A binder for this helix-turn-helix domain-containing protein from Laceyella faces a surface of mixed chemistry. Leucines, isoleucines and a tyrosine on the target's helices lie among glutamates and lysines, next to short strands joined by a proline-containing loop. The problem is to cover the nonpolar groups while leaving the charged ones either a partner or access to water.

The target sequence: MAVFSERLKALRKAKKLTQQQIADRFGITKSAVSRWESGVIQPDIDKIKEIADFFDVTIDFLLGNDANQENKDKKNADLVDLLEEIKKRPYVIDPKTGEAKYIPKERLKIINDLIEGYLREEGILPDDNGNGEDCAGSL

The starting binder, a 63-residue miniprotein with three helices: SMTEEEILRELERLEIEVEEEEGGGYIYLIGRIRYLIRRAKSPAIKNRLRRLLRRAMILFAAQ

Modelled complex:
């Protein structure tokens, strides 16, 4: 399964960890981590659970096995769902490569503002009845 | 004012530009997509634009 190898590599790089640091953390050799990330082998279920816990993701995310997910949920997720997911876990699947990418905090704020502005313009989100200025109509 | 034909041509151009963009230009592209969504009358064109908007947002996030 190429999904696990790609997602493991992306998650490791997002936390700026080396393969050796992953090996040390999970009590395995660097060679085993390299083979996991190249797709030559896949770890057993116990190790997958440890990896998921360490990266704070679900096992289903690591394996790409979302049982209730048809093809379109990966491509057509509502912007509301995208906003909610990014707020909880600042990772997104790059649609060109299939890799999980970390979203820097500064870019996350920009994306949140853009999505919320669009959703308010469309009437999906209510107006913010606070003191803040709505910049949705400004260039 | 734009006709539906002009909107479709701009949409098709934007689909290429979103795939080719590599950086901060996504904010500009997102703005153009939102503008076309407000102008388009055809539900099919609106839906295609909304899909492109979502894709541009994700691609920007993945930068």
């Amino acid at each position: 399964m190429a999904v696990f190898s790609e997602r493991l590599k992306a998650l490791r790089k997002a936390k700026k960890l080396t393969q050796q640091q992953i090996a040390d953390r999970f009590g395995i050799t660097k060679s085993a981590v390299s083979r996991w990330e190249s797709g030559v082998i896949q770890p057993d279920i116990d190790k997958i659970k440890e990896i998921a816990d360490f990266f704070d993701v679900t096992i289903d995310f690591l394996l790409g096995n979302d049982a209730n997910q048809e093809n379109k949920d990966k491509k057509n997720a509502d912007l509301v769902d995208l906003l909610e997911e990014i707020k909880k876990r600042p990772y997104v699947i790059d649609p060109k490569t299939g890799e999980a990418k970390y979203i820097p905090k500064e870019r996350l704020k920009i994306i949140n503002d853009l999505i919320e502005g669009y959703l308010r313009e469309e009437g999906i989100l209510p107006d913010d009845n606070g003191n803040g200025e709505d910049c949705a109509g400004s260039l | 004012s734009m006709t539906e034909e002009e909107i479709l041509r701009e949409l098709e151009r934007l689909e290429i530009e979103v795939e080719e963009e590599e950086g901060g230009g996504y904010i500009y592209l997102i703005g153009r997509i939102r503008y076309l969504i407000r102008r388009a009358k055809s539900p099919a064109i609106k839906n295609r634009l909304r899909r492109l908007l979502r894709r541009a947002m994700i691609l920007f996030a993945a930068q």

Nothing here is measured in a laboratory: structures and outcomes alike are computed. Each design is compared with its parent, the best design up to that point. Substitutions always refer to the binder, and any residue numbered above 63 belongs to the target.

## Design 1: positions 60 and 61

F60Y+A61L on the binder leaves predicted binding about level with the parent. Both positions lie near the end of helix 3. Y60 covers the same target residues as the phenylalanine, R107, I110 and I111. L61 keeps the alanine's contact with target I103 but trades V92 for R107 and I111, and binder M57 also reaches I111. The patch appears to accept the extra bulk without rewarding it, and the parent stays.

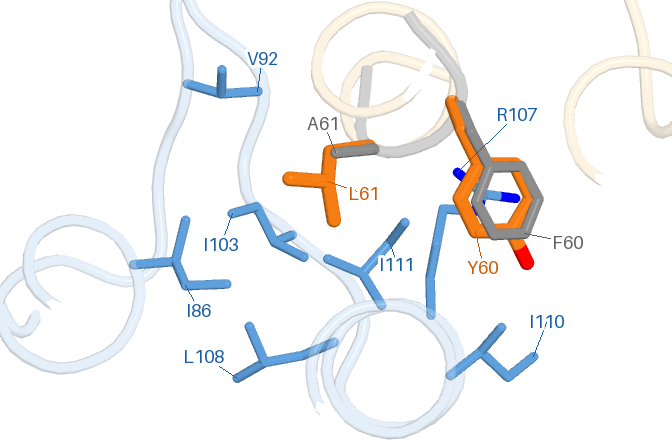
A61L+F60Y near target V92, I103, R107 and I111, with old side chains in gray, new ones in orange and target residues in blue. Dashes in these pictures mark polar contacts in a single prediction; the description keeps to bonds found in a majority of the models.

## Design 2: positions 18, 50, 53 and 54

Binding after V18G+R50F+L53R+R54Y is predicted to be much weaker, and no reliable pose emerges. In the parent, V18 only grazes target K96, but the other three form the middle of helix 3's binding face. R50 hydrogen-bonds to Y118 and pairs with E122, L53 rests on L79 and Y118, and R54 lies against A77 and L79. Removing a salt bridge while putting a charge on a nonpolar patch is a plausible cause, though the four effects cannot be separated.

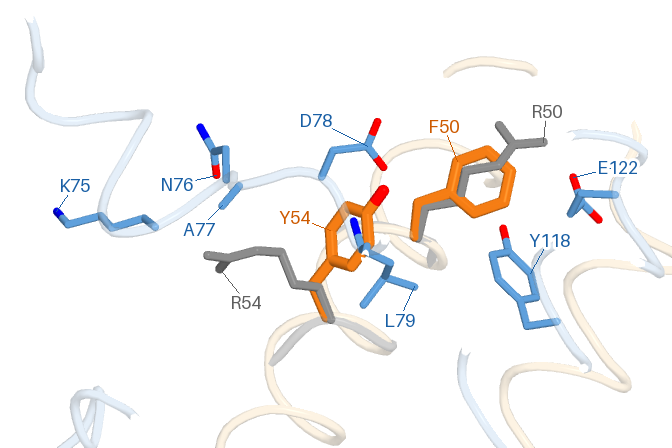
R54Y+R50F laid onto the parent's pose, near target A77, L79, Y118 and E122.

## Design 3: positions 4 and 59

For E4D+L59M, the computed verdict is neutral. Position 4, in helix 1, has no lasting contact with the target as either acid. In helix 3, methionine lies against target P95 and K96 just as leucine does. One flexible nonpolar chain seems to serve as well as the other on this loop, and neither substitution is kept.

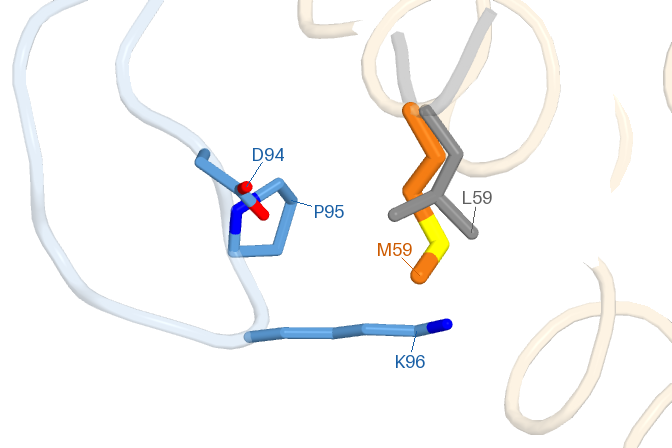
L59M beside target D94, P95 and K96.

## Design 4: positions 57 and 61

M57V+A61Y on the binder sends predicted binding far below the parent's, with no dependable placement on the target. The parent's M57 reaches target L114 and I115, while A61 sits against V92 and I103. Valine may be too short for the first task, or tyrosine too large for the second site. Design 1 shows that position 61 has some spare room, but a rigid ring demands more than leucine does.

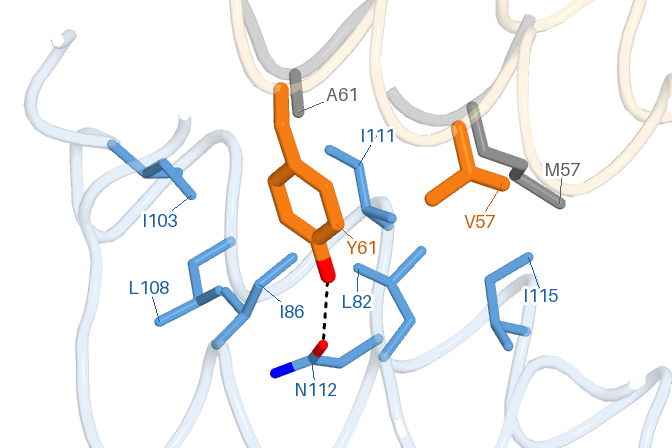
A61Y+M57V among target L82, I86, I103, I111 and I115.

## Design 5: positions 54 and 62

Binding after R54F+A62P is expected to be much weaker, and the complex cannot be modelled with confidence. R54 normally lies on target A77 and L79, and A62 on D94 and K101. Proline lacks an amide hydrogen and could distort the last turn of helix 3, while phenylalanine replaces a flexible, charged chain with a stiff ring. Either could be responsible.

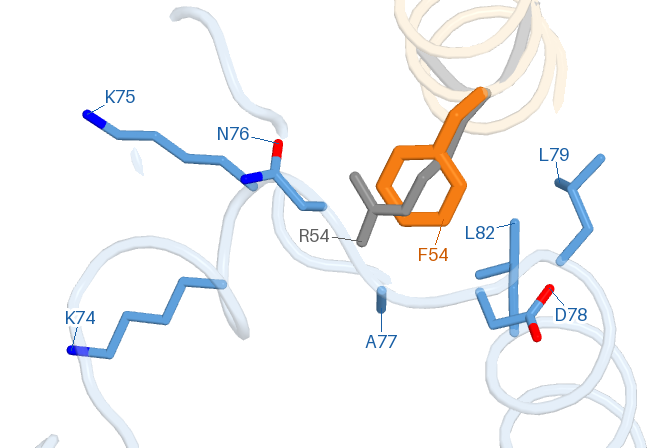
R54F laid onto the parent's pose, near target A77, D78 and L79.

## Design 6: positions 19, 46, 57 and 60

For E19Y+K46R+M57I+F60L, the computed verdict is a gain. R46, early in helix 3, forms a salt bridge with target E122, whereas the lysine had no steady partner. I57 keeps I115 and exchanges L114 for I111, and the smaller L60 confines itself to I111. Binder I30 now meets L114, and A61 also reaches I111. In helix 1, Y19 merely brushes K96, to which E19 made a backbone hydrogen bond.

The new ion pair and the regrouping around I111 are both reasonable explanations, but neither is isolated. All four substitutions pass into the new parent.

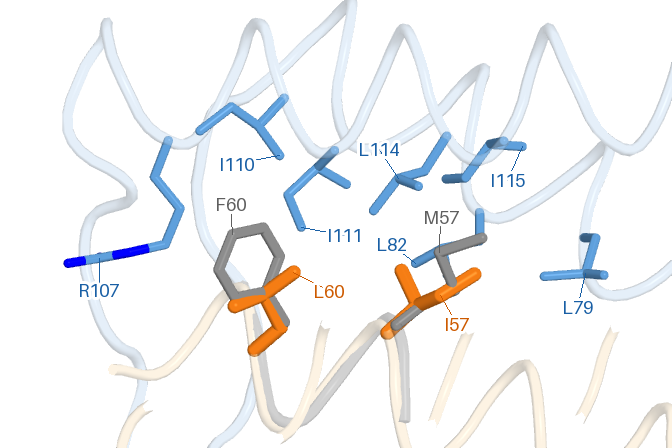
M57I+F60L near target R107, I110, I111, L114 and I115.

## Design 7: positions 31 and 59

G31M+L59Y on the binder raises predicted binding above the parent's. M31 replaces a glycine in helix 2 and makes only glancing contact with target L114, while Y59 takes over the leucine's place on P95 and K96. The pose shifts: binder I27 meets I110, and R34 lies on G117 and hydrogen-bonds to the backbone of L114, although A61 loses I111.

Methionine favors a helix more than glycine does, and aromatic rings stack well on proline, so either substitution could help. This design becomes the parent.

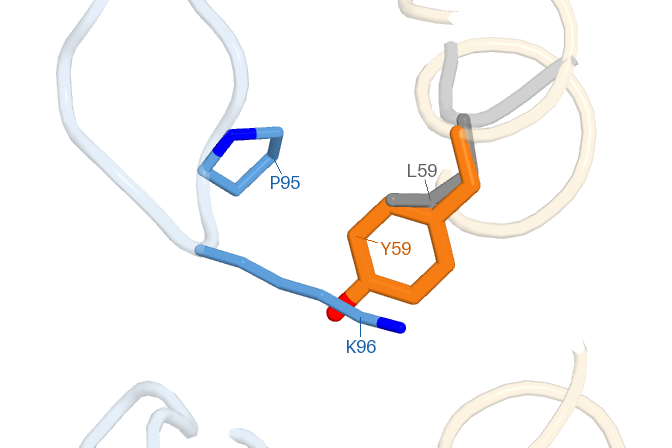
L59Y beside target P95 and K96, with the old binder laid onto the new pose.

## Design 8: positions 19 and 29

Binding after Y19E+L29I is predicted to be about the same. In the parent's pose, Y19 touches the target's F61 and makes a backbone hydrogen bond to K96. Glutamate gives up the first contact and keeps the second as the pose shifts. Position 29, in helix 2, has no steady contact either way. The ring at position 19 therefore looks dispensable, but the parent is retained.

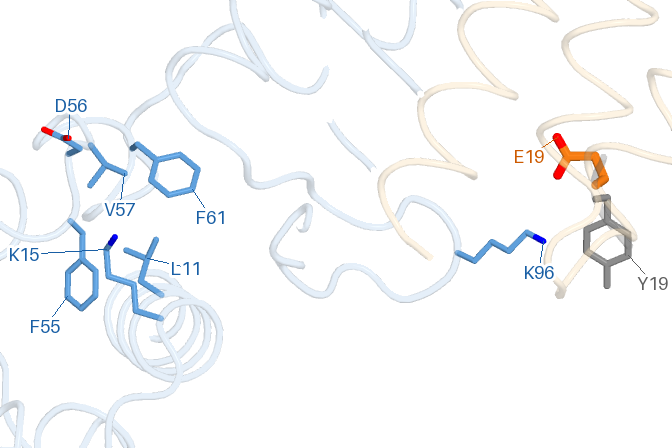
Y19E near the target's F61 and K96.

## Design 9: positions 30 and 54

For I30L+R54T, the computed verdict is a large loss. T54 still touches target L79, but L30 scarcely reaches L114, on which the isoleucine rested. The binder shifts, I27 leaves I110, and R34 loses both G117 and its hydrogen bond to the L114 backbone. Helix 2 thus gives up what it acquired in design 7. Side-chain shape at position 30 may help seat that helix, although the shortening at position 54 could also contribute.

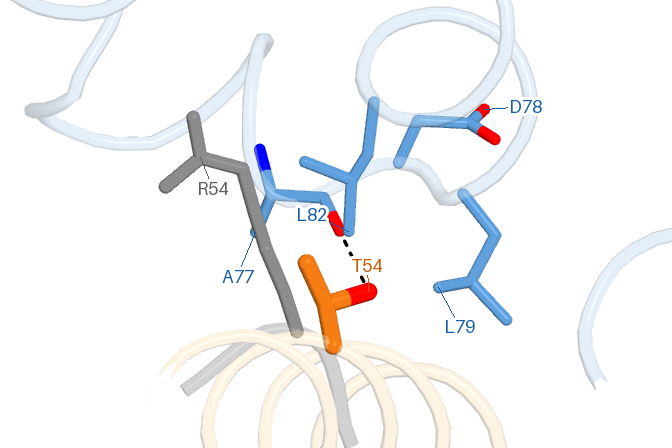
R54T near target A77, D78, L79 and L82.

## Design 10: positions 27 and 46

I27V+R46G on the binder improves predicted binding over the parent. The shorter V27, in helix 2, moves from target I110 to L114, and G46 gives up the salt bridge with E122. In the shifted pose, binder N47 touches N71 and hydrogen-bonds to the backbone of K72, while R50 comes close to the like charge of K72.

Smaller side chains may let the binder settle against this additional stretch of the target. Whatever the cause, the ion pair at position 46 is evidently not essential. Both substitutions are carried forward.

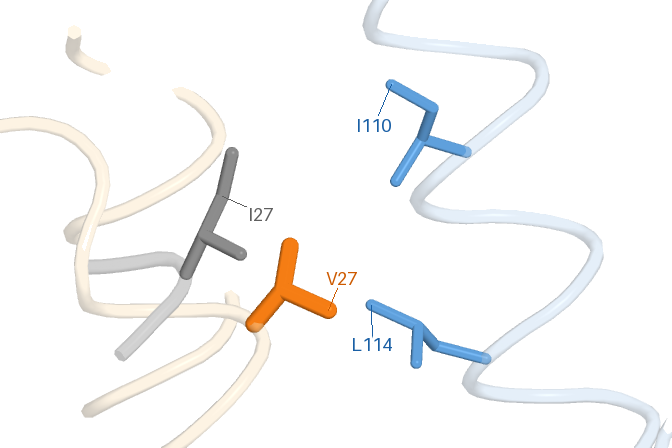
I27V beside target I110 and L114.

## Design 11: positions 30, 43, 44 and 53

Binding after I30V+P43L+A44R+L53V is predicted to be far weaker, and the binder finds no convincing position. Two substitutions shorten side chains on the target's nonpolar surface, I30 on L114 and L53 on L79 and Y118. The other two alter the start of helix 3, where P43 grazes N68 and A44 rests on D66. Thinner packing and a disturbed first turn are both possible causes.

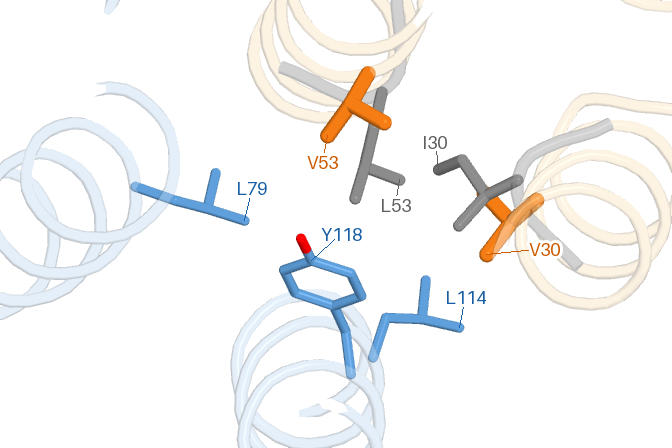
L53V+I30V laid onto the parent's pose, near target L79, L114 and Y118.

## Design 12: positions 19, 32, 44 and 59

For Y19F+R32L+A44R+Y59K, the computed verdict is a heavy loss. None of the new residues holds a steady contact. Position 19 loses its backbone bond to target K96, position 44 leaves D66, and position 59 leaves P95 and K96; position 32 had no partner before. As the pose shifts, binder I57 and I58 gain L82, but E21 loses its backbone bond to K96, V27 leaves L114, and R38 no longer lies against E121. Replacing a ring with a positive charge beside K96 may be what releases the target's loop.

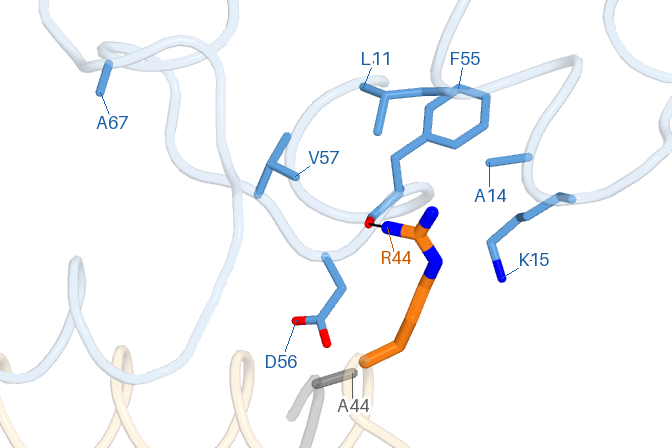
A44R near the target's K15, D56 and A67.

## Design 13: positions 37 and 60

I37V+L60F on the binder leaves predicted binding essentially unchanged. V37, in helix 2, still rests on target Y118, and F60 adds I110 to the leucine's contacts with R107 and I111. The pose shifts so that binder I58 gains L82, while E21 loses its bond to K96 and V27 leaves L114. These changes may cancel, and the parent stays.

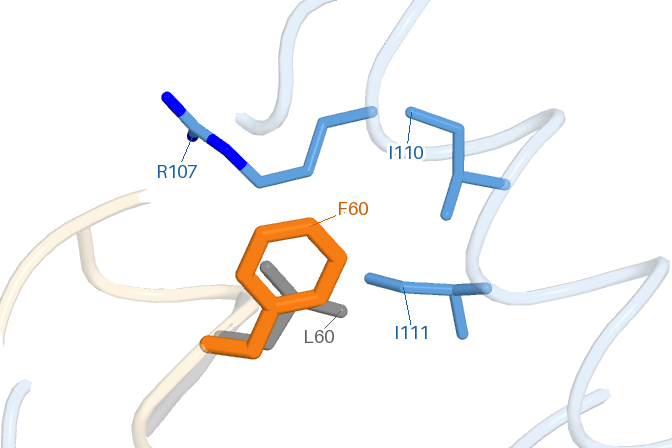
L60F near target R107, I110 and I111, with the old binder laid onto the new pose.

## Design 14: positions 38 and 61

Binding after R38K+A61T is expected to be much weaker, with no trustworthy pose. The parent's R38, in helix 2, both lies against target E121 and forms a salt bridge with it. Lysine preserves the charge but lacks the flat guanidinium group with its several hydrogen-bond donors. Threonine brings a hydroxyl and a branch next to the backbone where A61 meets V92 and I103. Both look like modest changes, yet at least one is poorly tolerated.

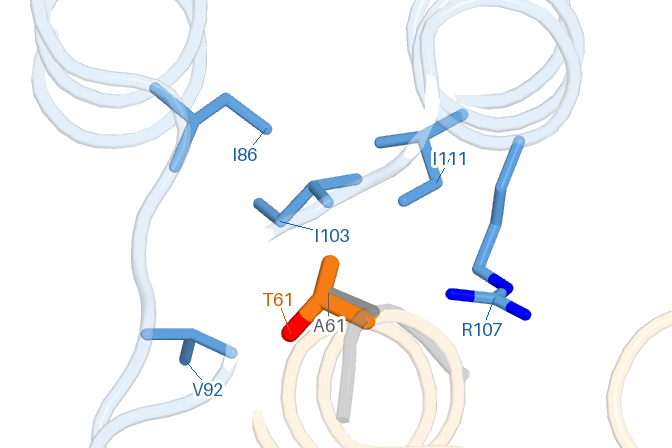
A61T laid onto the parent's pose, near target V92, I103 and I111.

## Design 15: positions 27 and 50

For V27I+R50H, the computed verdict is a large loss. I27 returns from target L114 to I110. H50 keeps the hydrogen bond to Y118 but loses the salt bridge with E122 and the contacts with K72 and K75. Binder N47 also leaves N71 and K72, and R51 moves away from K75. Relieving these like-charge approaches does not rescue the design. Histidine is probably too short and too weakly charged to replace arginine, though the reversal at position 27 may share the blame.

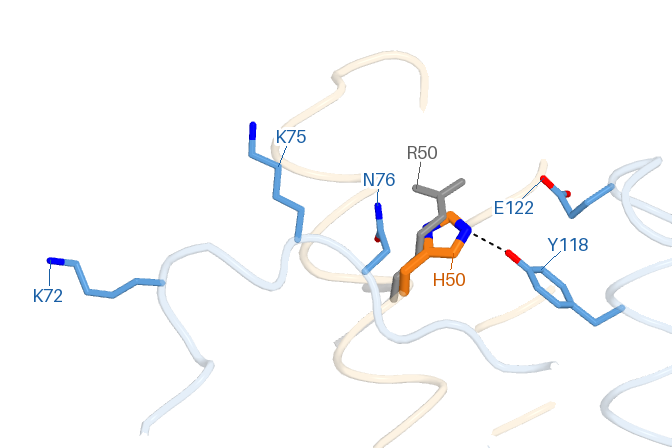
R50H near target K72, K75, Y118 and E122.

## Design 16: positions 30 and 55

I30V+R55A on the binder lowers predicted binding relative to the parent. V30 still touches target L114, and position 55, in helix 3, has no steady contact before or after. The contacts do not explain the decline. Valine may cover L114 less fully, or the arginine may contribute indirectly.

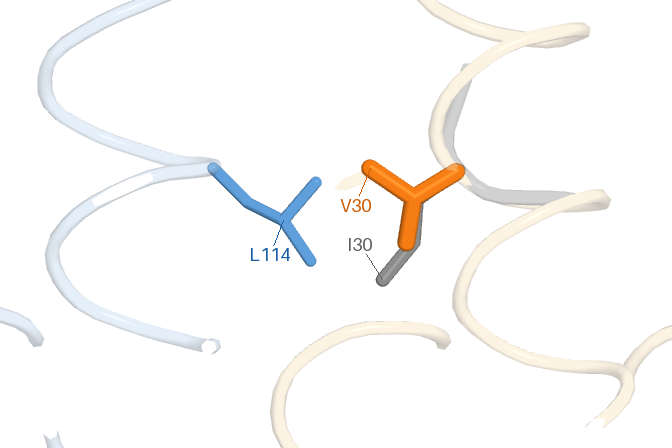
I30V beside target L114, with the old binder laid onto the new pose.

## Design 17: positions 34 and 51

Binding after R34I+R51Q is predicted to be far weaker. R34 does several jobs from helix 2: it lies on target G117 and Y118, hydrogen-bonds to the L114 backbone and pairs with E121. Isoleucine preserves only the Y118 contact. In helix 3, Q51 loses the arginine's contact with K75. Binder R38 no longer lies against E121 and N47 leaves N71 and K72, while I57 and I58 gain L82 and R50 nears the charge of K75. Loss of the polar network around R34 is the likeliest cause, though it is not tested alone.

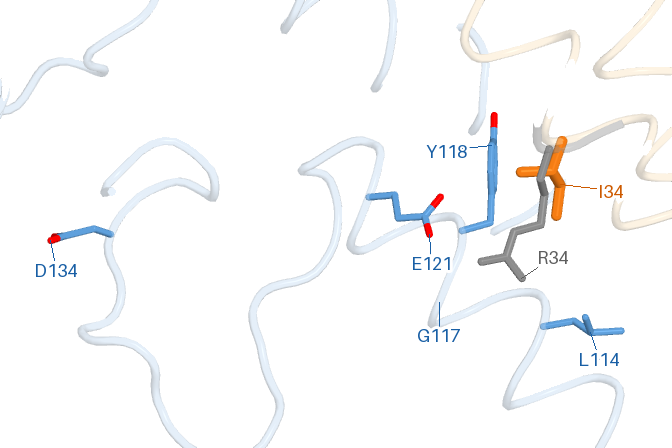
R34I near target L114, G117, Y118 and E121.

## Design 18: positions 38 and 61

For R38N+A61I, the computed verdict is a large loss, and the binder's placement is uncertain. Asparagine is short and neutral, so it cannot reproduce the salt bridge with target E121. Isoleucine, like threonine, branches next to the backbone and may crowd V92 and I103 in a way that the leucine of design 1 avoids. As in design 14, the two positions change together, so their effects remain entangled.

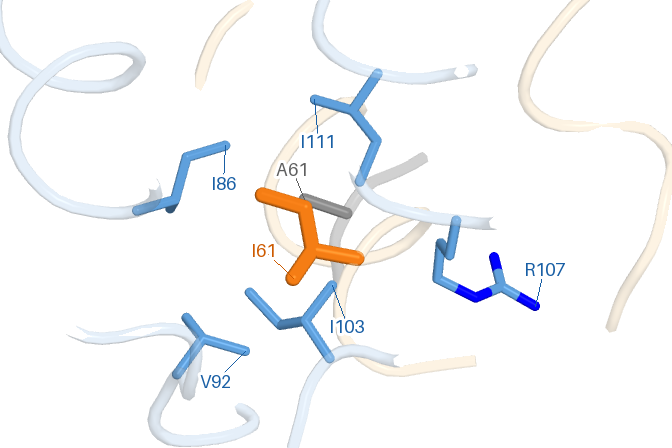
A61I laid onto the parent's pose, near target V92, I103 and I111.

## What the target asks of a binder

The best binder overall is design 10, which differs from the start by E19Y+I27V+G31M+K46G+M57I+L59Y+F60L. Its modelled interface is confident, and its predicted binding is far stronger than that of the starting design.

Its sequence: SMTEEEILRELERLEIEVYEEEGGGYVYLIMRIRYLIRRAKSPAIGNRLRRLLRRAIIYLAAQ

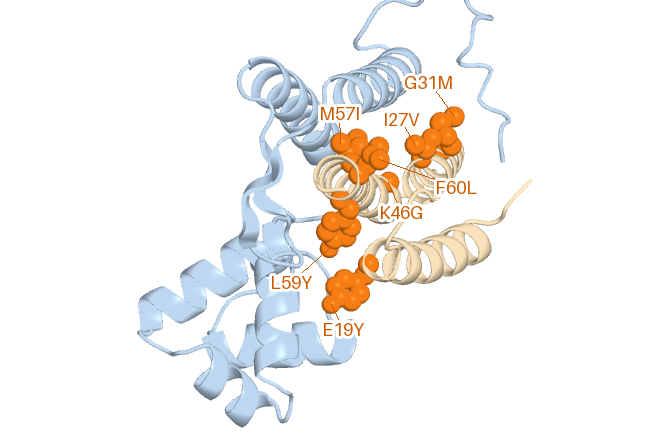
The whole final complex, with the target in pale blue, the binder in pale orange and side chains that differ from the start as orange spheres.

The predictions favor a nonpolar center supplied by helices 2 and 3. Binder V27 and I30 cover target L114, I37 and L53 meet Y118, and L53, I57 and L60 span L79, I115 and I111. Position 60 accepts leucine or an aromatic ring, and position 37 tolerates valine. Position 30 is more demanding, since every design that replaces its isoleucine is predicted to bind less well.

Around this center, the predictions favor arginines, which combine reach, packing and charge. Binder R34 and R38 engage target E121, R50 links Y118 with E122, and R54 lies on L79. Nearby, binder N47 hydrogen-bonds to the target backbone at N68 and K72, in a pose that appears with valine at position 27 and glycine at 46.

At the target's strands and loop, the favored arrangement is I58 and an uncharged side chain such as Y59 against P95, with A61 on V92 and I103 and A62 by D94 and K101. Binder residues 19, 21 and 26 add hydrogen bonds to K96.

The changes to avoid are replacing those four arginines, shortening or charging L53, placing lysine at 59 or proline at 62, and putting tyrosine, threonine or isoleucine at 61. Each appears only in combination with other substitutions, so these are patterns in the predictions and not proven effects of single residues.